A tryptophan lies in a loop of our target, an anticodon-binding domain-containing protein from Chloroflexota, amid a site that mixes hydrophobic and charged side chains. Facing it is a helical minibinder of 83 residues.

The target: MGCYGIGVGRVMAIAVEQSHDEKGIIWPFGIAPYHLSLLGLDLDKGENRQLAEQLYRDLQAAGIEVLFDDRAESAGVKFNDADLLGLPLRAVLSKRSLKNGGIELKLRTQKESRIVPLAEAVQVIQQEVAAGLKGL

The starting binder, our first running best: SEEEKEELRKKLKEVINIMVKQMAKIYKKRLPKKEQEKVEKILEENKDDPKEALKKLPKIFSGLFKFVIERTLEKFERLVEAQ

Co-folded model of the target and the binder:
């Protein structure tokens, strides 16, 4: 027990060193600084900013730790930065995702994304975070 | 114990250093070769001082990435205090 802290720190250092790919870090849910990257794209169009900001507030109210990327940067920059930061879950709100029915939700460790209706987004993301924390 | 907490803080500082170096190593590939050399020099010159390296690295490390790094430190300190 006296050396418990040393062993944990060494294991975490090794995990961070080894948990990455060519695009960036891959945080496990249990130690990730945030659960979710929320990428706001096309925020100058229609009601996209208002919808993204409301989703951000609703996610926070639901206890989800969210990093909201609302910078005036290109979609490509935001995607690359999200991969570099390596948060375990990514949600994209864009003109395209809204046209396709909601937000685009993806795990960092999977190639495939899916469209989640905006009305269900908080519940689905809560479920993904809960599942990720149990899997550790 | 306070001795165990201090030792854990040392290890977690090492984790932060590794994280910063890994992110910078990957990020620099987006830059022109001249800027890649600049990033490499900053990392080498500040290999024992990740906070100083962060100030000298491209603005993303003092902007968006700073929030990620600071949140990581915050969570690590909570882990230390829970010991």
């Amino acid at each position: 027990m006296g050396c418990y802290g040393i062993g944990v720190g060494r294991v975490m250092a090794i995990a961070v060193e080894q948990s990455h790919d060519e695009k960036g870090i891959i945080w496990p849910f249990g130690i990730a600084p945030y659960h979710l990257s929320l990428l706001g794209l096309d925020l100058d169009k229609g009601e996209n900013r208002q919808l993204a900001e409301q989703l951000y507030r609703d996610l926070q109210a639901a206890g989800i730790e969210v990093l909201f990327d609302d910078r005036a940067e290109s979609a490509g920059v935001k995607f690359n930065d999200a991969d570099l930061l390596g948060l375990p879950l990514r949600a994209v709100l864009s003109k395209r995702s809204l046209k396709n029915g909601g937000i685009e939700l993806k795990l960092r460790t999977q190639k495939e994304s899916r469209i989640v209706p905006l009305a269900e987004a908080v519940q689905v993301i809560q479920q993904e975070v809960a599942a990720g924390l149990k899997g550790l | 114990s306070e001795e165990e907490k201090e030792e854990l803080r040392k290890k977690l500082k090492e984790v932060i250093n590794i994280m910063v170096k890994q992110m910078a190593k990957i990020y620099k590939k987006r830059l022109p070769k001249k800027e890649q050399e600049k990033v490499e020099k900053i990392l080498e010159e500040n290999k024992d001082d990740p906070k100083e390296a962060l100030k000298k690295l491209p603005k993303i490390f003092s902007g968006l990435f700073k929030f990620v790094i600071e949140r990581t430190l915050e969570k690590f300190e909570r882990l230390v205090e829970a010991q």

Nobody has measured binding here; every structure and outcome is a computed prediction.

## Position 60, leucine

The binder's I60, in helix 3, has no lasting contact with the target. Does the I60L mutant retain, exceed or fall short of the running best's binding?

It is predicted to retain it. Leucine also stays clear of the target, so this conservative replacement probably matters little.

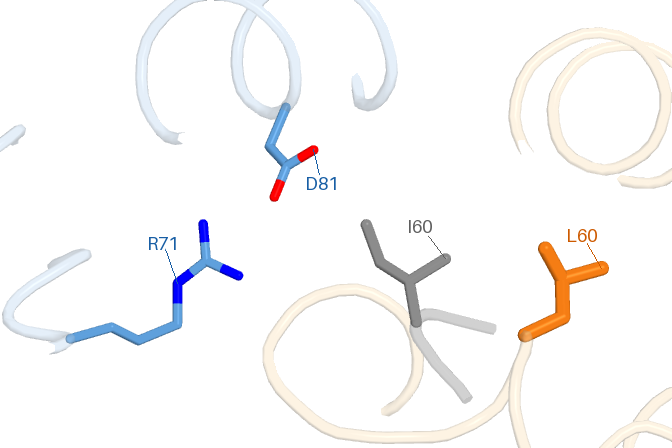
I60L near target R71 and D81, with the old side chain gray, the new one orange and target residues blue. Throughout, dashed lines are the polar contacts of just the one model drawn; only those that persist from model to model count as bonds in the text.

## Position 76, methionine

In helix 4, the binder's F76 rests against target M12. What does F76M do to affinity?

Predicted affinity decreases. Methionine keeps no steady contact, which suggests that a flexible chain cannot stand in for the broad, rigid ring.

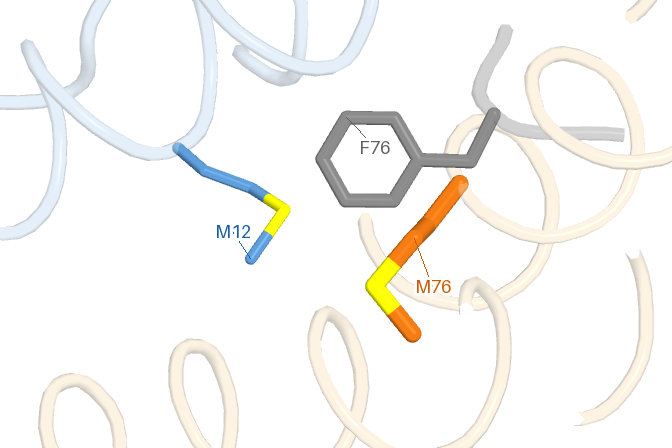
F76M beside target M12.

## Position 71, tryptophan

The binder's R71 lies against target P33 and Y34, hydrogen-bonds to the P33 backbone and forms a salt bridge with target E65. Suppose we introduce R71W: what happens?

Predicted binding weakens sharply, and the mutant cannot be placed on the target with confidence. Tryptophan offers plenty of surface but no positive charge to pair with the glutamate, a likely cause.

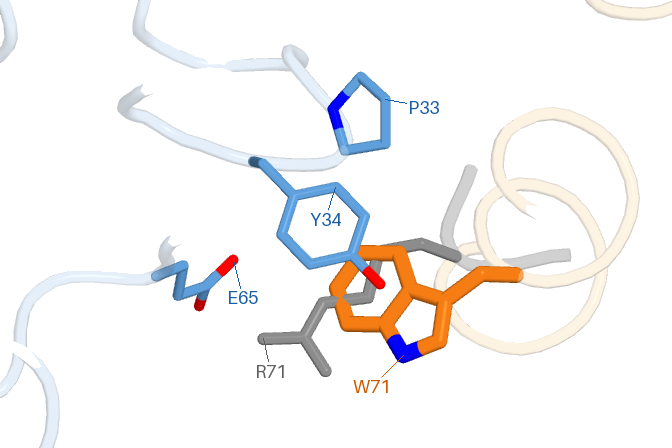
R71W with target P33, Y34 and E65.

## Position 75, phenylalanine

One turn along, the binder's K75 also pairs with target E65, while touching P33 and hydrogen-bonding to the backbone of A32. Is K75F worth it?

Probably not; binding is predicted to fall steeply. No reliable bound arrangement emerges, plausibly because phenylalanine can supply neither the salt bridge nor the hydrogen bond.

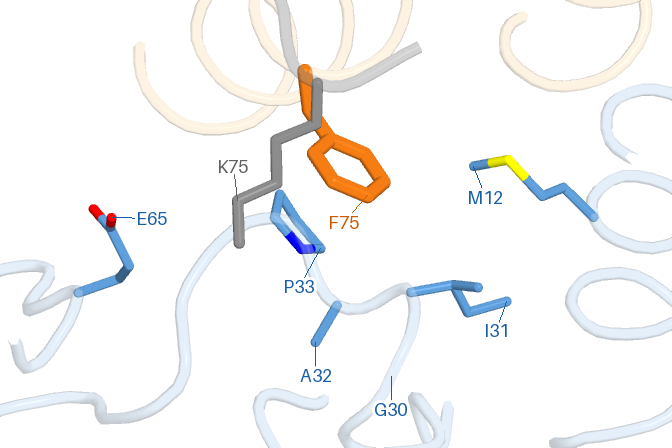
K75F with target M12, G30, I31, A32, P33 and E65.

## Position 72, leucine

The binder's T72 only grazes target W27 and P33. Might T72L bind more poorly?

No; predicted binding is similar. Leucine settles against both residues, but with small contact changes elsewhere, the closer fit brings no evident gain.

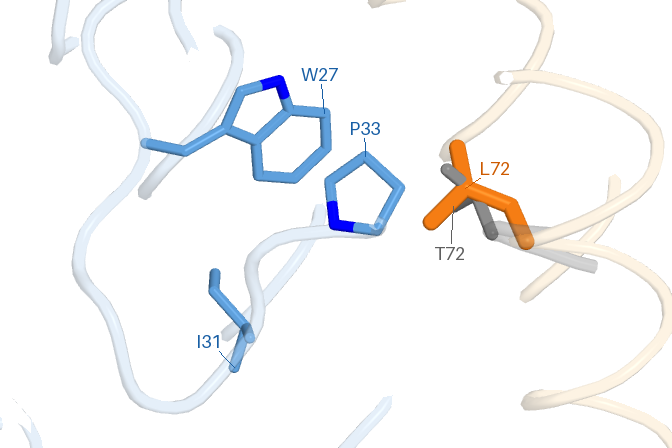
T72L with target W27, I31 and P33.

## Position 71, isoleucine

Return to the binder's R71 and its target partners P33, Y34 and E65. Would R71I hold on more firmly?

No, far less firmly in the prediction, which again finds no convincing placement. Aromatic and aliphatic replacements both fare badly, so hydrophobic surface apparently cannot substitute for a long, positively charged side chain.

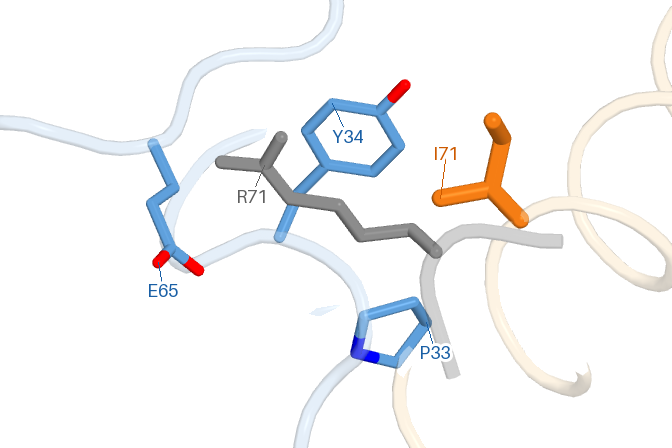
R71I with target P33, Y34 and E65.

## Position 30, glutamine

In helix 1, the binder's R30 touches target N80, hydrogen-bonds to its backbone and forms a salt bridge with D81. Does R30Q match, beat or trail the running best?

It trails in predicted binding. Glutamine merely brushes N80, and being shorter and neutral, it probably suits this acidic spot less well. New contacts from binder F76 and L79 to target G9 and V8, respectively, do not compensate.

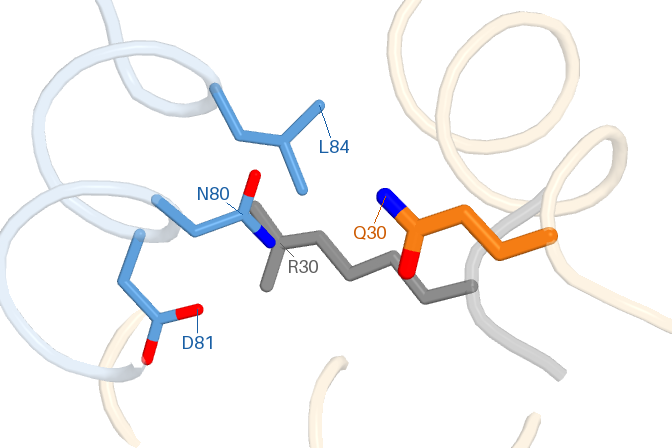
R30Q with target N80, D81 and L84.

## Position 4, leucine

Early in helix 1, the binder's E4 hardly reaches target G2. How does E4L affect affinity?

No discernible effect is predicted. Leucine finds target I6, but this contact may be too peripheral to matter.

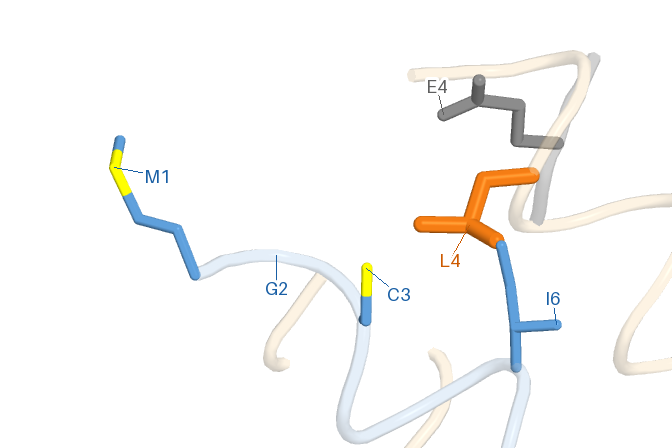
E4L with target M1, G2, C3 and I6.

## Position 64, glutamate

The binder's L64, in helix 4, nestles among the target's L67, D69, R71 and L85. Suppose we make L64E: what becomes of binding?

It is expected to weaken greatly, and the modelled complex becomes uncertain. Burying a negative charge beside leucines and an aspartate is probably costly, even with the target's arginine nearby.

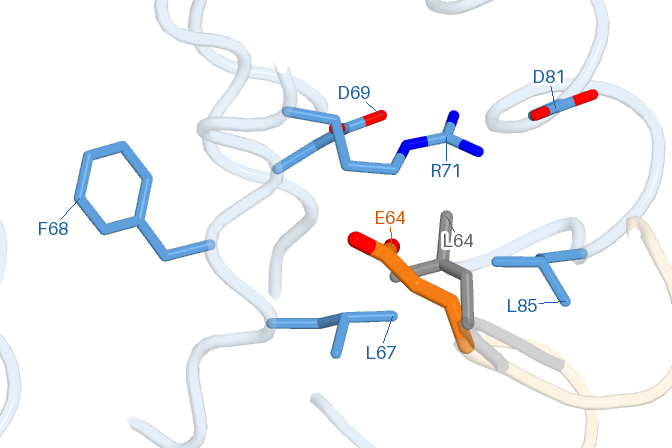
L64E with target L67, F68, D69, R71, D81 and L85.

## Position 76, glutamine

Consider again the binder's F76, leaning on target M12. Is F76Q worth making?

Probably not; a drop in binding is predicted. Like methionine, glutamine loses the contact. Since nonpolar and polar chains both fall short, the ring's shape seems to matter.

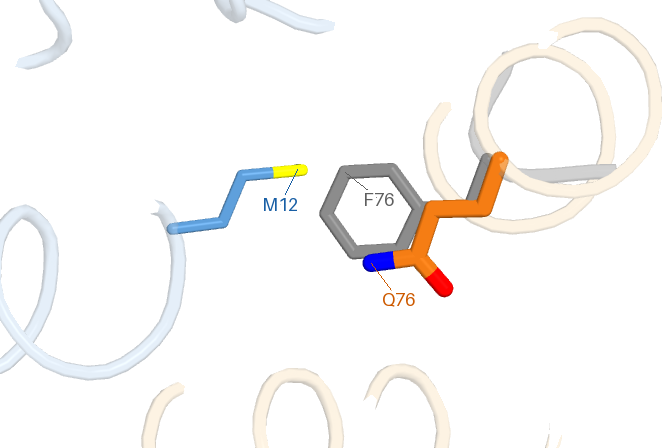
F76Q beside target M12.

## Position 23, tryptophan

The binder's M23, in helix 1, touches target I25 and L85. Should we expect poorer binding from M23W?

No; computed binding is about the same. Tryptophan keeps those partners and adds target L84, hydrogen-bonding to its backbone. Meanwhile binder R30 loses its hydrogen bond and salt bridge, so gains and losses may cancel.

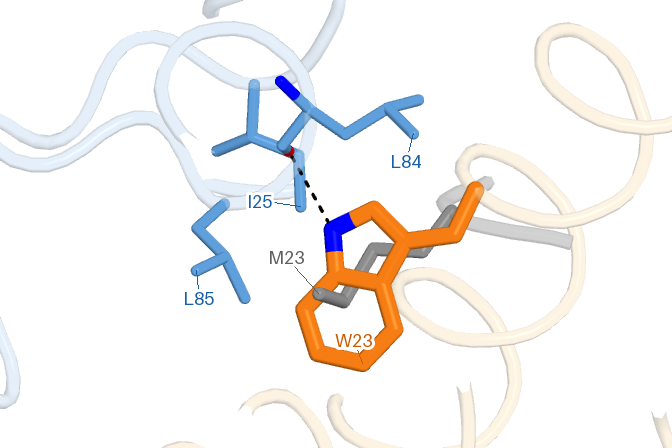
M23W with target I25, L84 and L85.

## Position 4, glutamine

The binder's E4, recall, just skims target G2. Would E4Q give a firmer hold?

No, the predicted hold is about as firm as before. Glutamine makes no persistent contact, and with leucine also tolerated, the negative charge here looks dispensable.

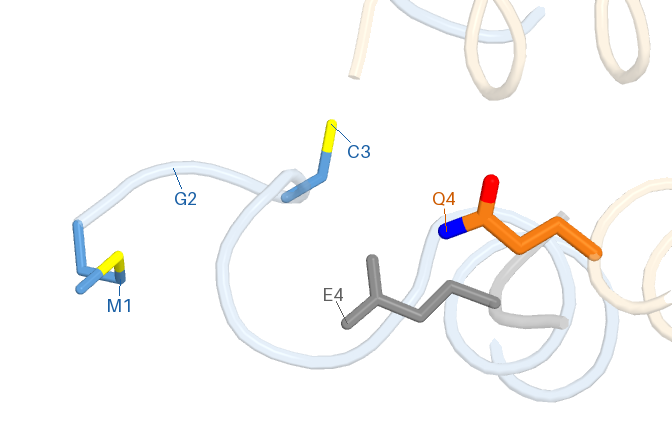
E4Q with target M1, G2 and C3.

## Position 72, alanine

The binder's T72 sits at the edge of contact with target W27 and P33. Does T72A retain, exceed or fall short of the running best's binding?

The mutant is predicted to retain it. Alanine fits against both residues, as leucine does, so this position seems to accept a range of sizes. The starting design remains the running best.

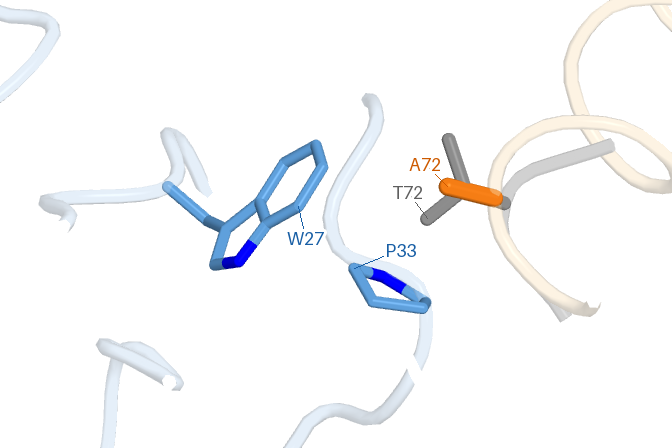
T72A with target W27 and P33.

## Position 8, arginine

In helix 1, the binder's L8 lightly brushes target G5 and G9. What is the effect of L8R on affinity?

Predicted affinity increases greatly, and this mutant becomes the running best. Arginine itself only grazes G5. Elsewhere, binder K11, V15 and Q22 gain contacts with target I6, G9 and V16, respectively, while binder L12 and M23 lose theirs. These changes do not clearly explain so large a gain.

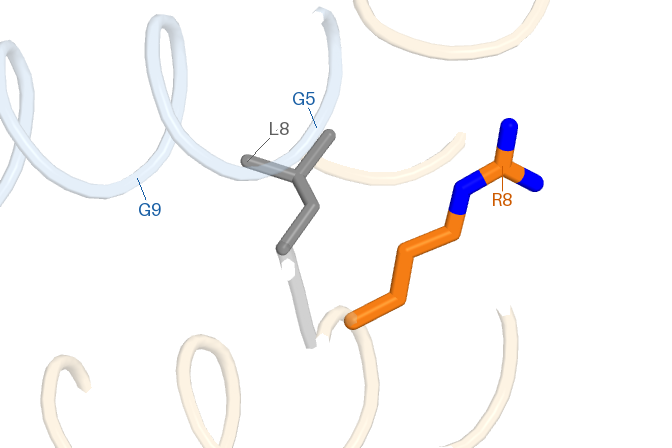
L8R with target G5 and G9.

## Position 65, glutamate

With L8R in place, the binder's F65 lies against target D81, L84 and L85. Suppose we add F65E: what happens to binding?

It is predicted to improve, and the replacement is carried forward. Glutamate still touches L84 and L85 but leaves D81. The binder shifts, bringing its M19 against target S19, I25 and I31 while some contacts earlier in helix 1 lapse. Glutamate is no obvious partner for leucines, so the benefit may come from this repositioning.

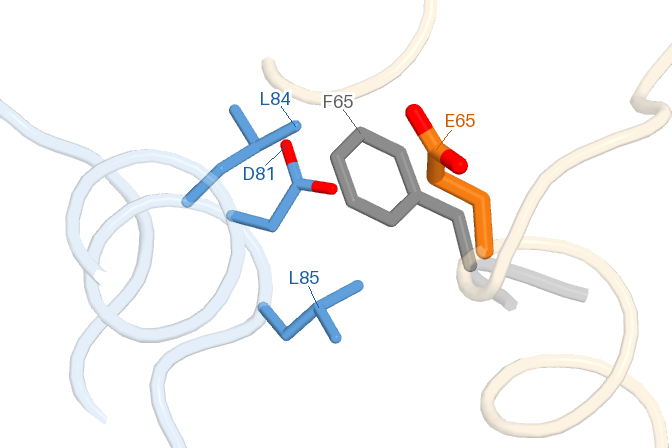
F65E with target D81, L84 and L85.

## Position 71, lysine

In the running best, now L8R+F65E, binder R71 still engages target P33, Y34 and E65. Is R71K worthwhile?

Not for binding; no change is expected, and arginine stays. Lysine loses the backbone hydrogen bond but keeps the salt bridge and the contacts with P33 and Y34. Set beside the earlier tryptophan and isoleucine mutants, this points to positive charge on a long chain as the requirement.

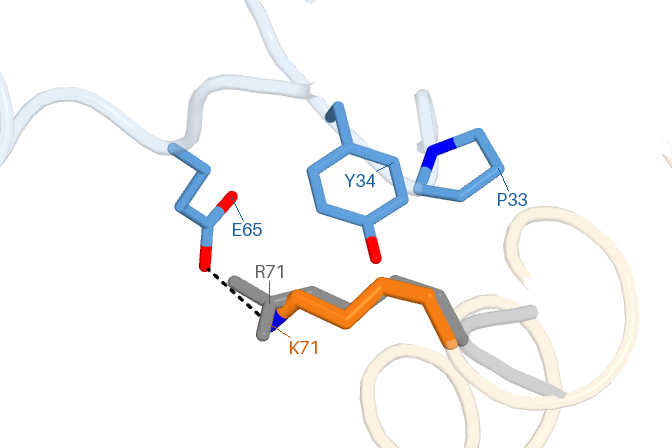
R71K with target P33, Y34 and E65.

## Position 11, phenylalanine

The binder's K11 has no stable target contact in the running best. Might K11F bind more poorly?

Yes, much poorer binding is expected. The ring reaches target G9, and binder I18 gains target A13 and E17. However, binder M19 loses target S19 and I25, and binder R78 loses its salt bridge to target E65. Perhaps accommodating the ring draws the binder away from more valuable contacts.

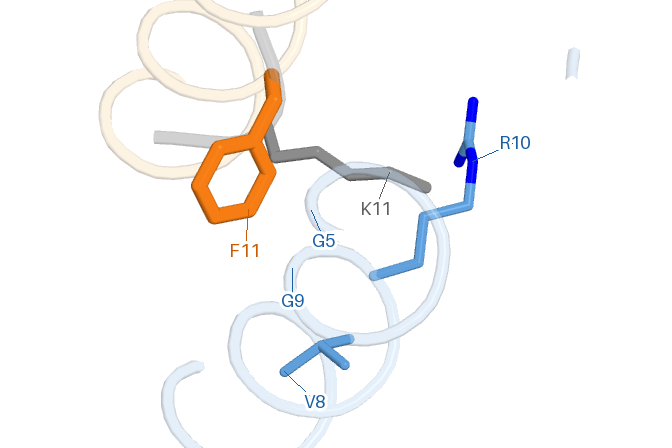
K11F with target G5, V8, G9 and R10.

## Position 40, aspartate

The binder's E40, in helix 2, makes no sustained contact with the target. Would E40D grip more firmly?

No, the modelled grip is much the same. Aspartate keeps the charge and is likewise out of reach, which probably explains the indifference.

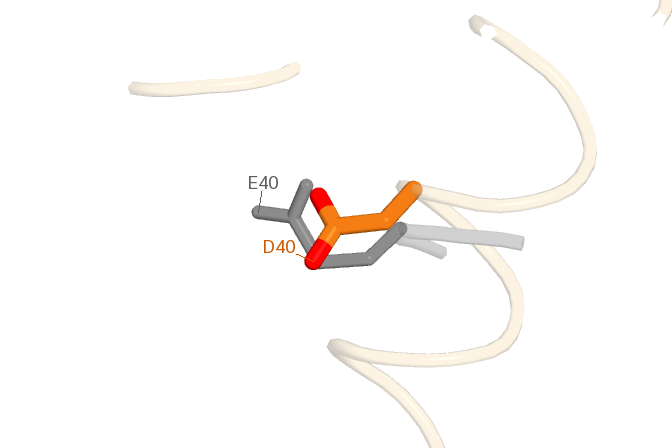
E40D, with no target residue close enough to be drawn.

## What does this target want?

The overall best is L8R+F65E, predicted to bind far better than the start, with a confidently modelled interface.

Its sequence: SEEEKEERRKKLKEVINIMVKQMAKIYKKRLPKKEQEKVEKILEENKDDPKEALKKLPKIFSGLEKFVIERTLEKFERLVEAQ

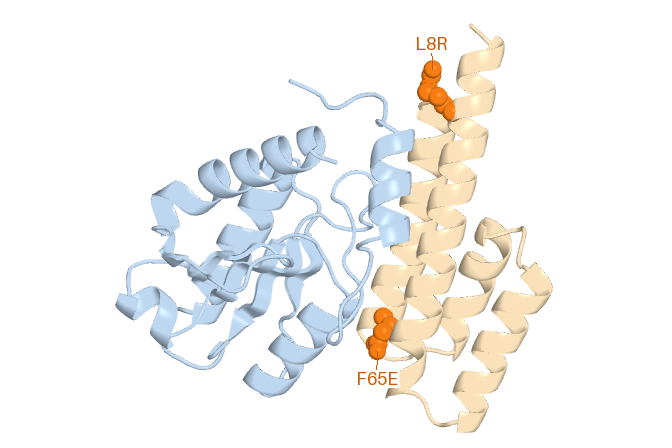
The final complex, with the target pale blue, the binder pale orange and the L8R+F65E side chains as orange spheres.

The predictions favor a hydrophobic center flanked by positive charges, all carried on binder helices 1 and 4. The binder's M19, M23, I26 and Y27 cover the target surface around I25, W27, L84 and L85, while binder V68 meets target P33, Y34 and L85. Binder position 64 favors leucine over a negative charge, and 76 favored its aromatic ring in the starting design.

On the flanks, the predictions favor long, positive side chains: arginine or lysine at binder position 71 and lysine at 75, both facing target E65, and arginine at 30, facing target D81. They also favor arginine at binder position 8 and, alongside it, glutamate at 65, apparently for indirect reasons.

Avoid trading the charges at binder positions 71 and 75 for hydrophobic groups, or placing phenylalanine at 11. Positions 4, 23, 40, 60 and 72 tolerate the replacements tried without a predicted gain, even where new contacts form, so judge each replacement by what happens across the whole interface.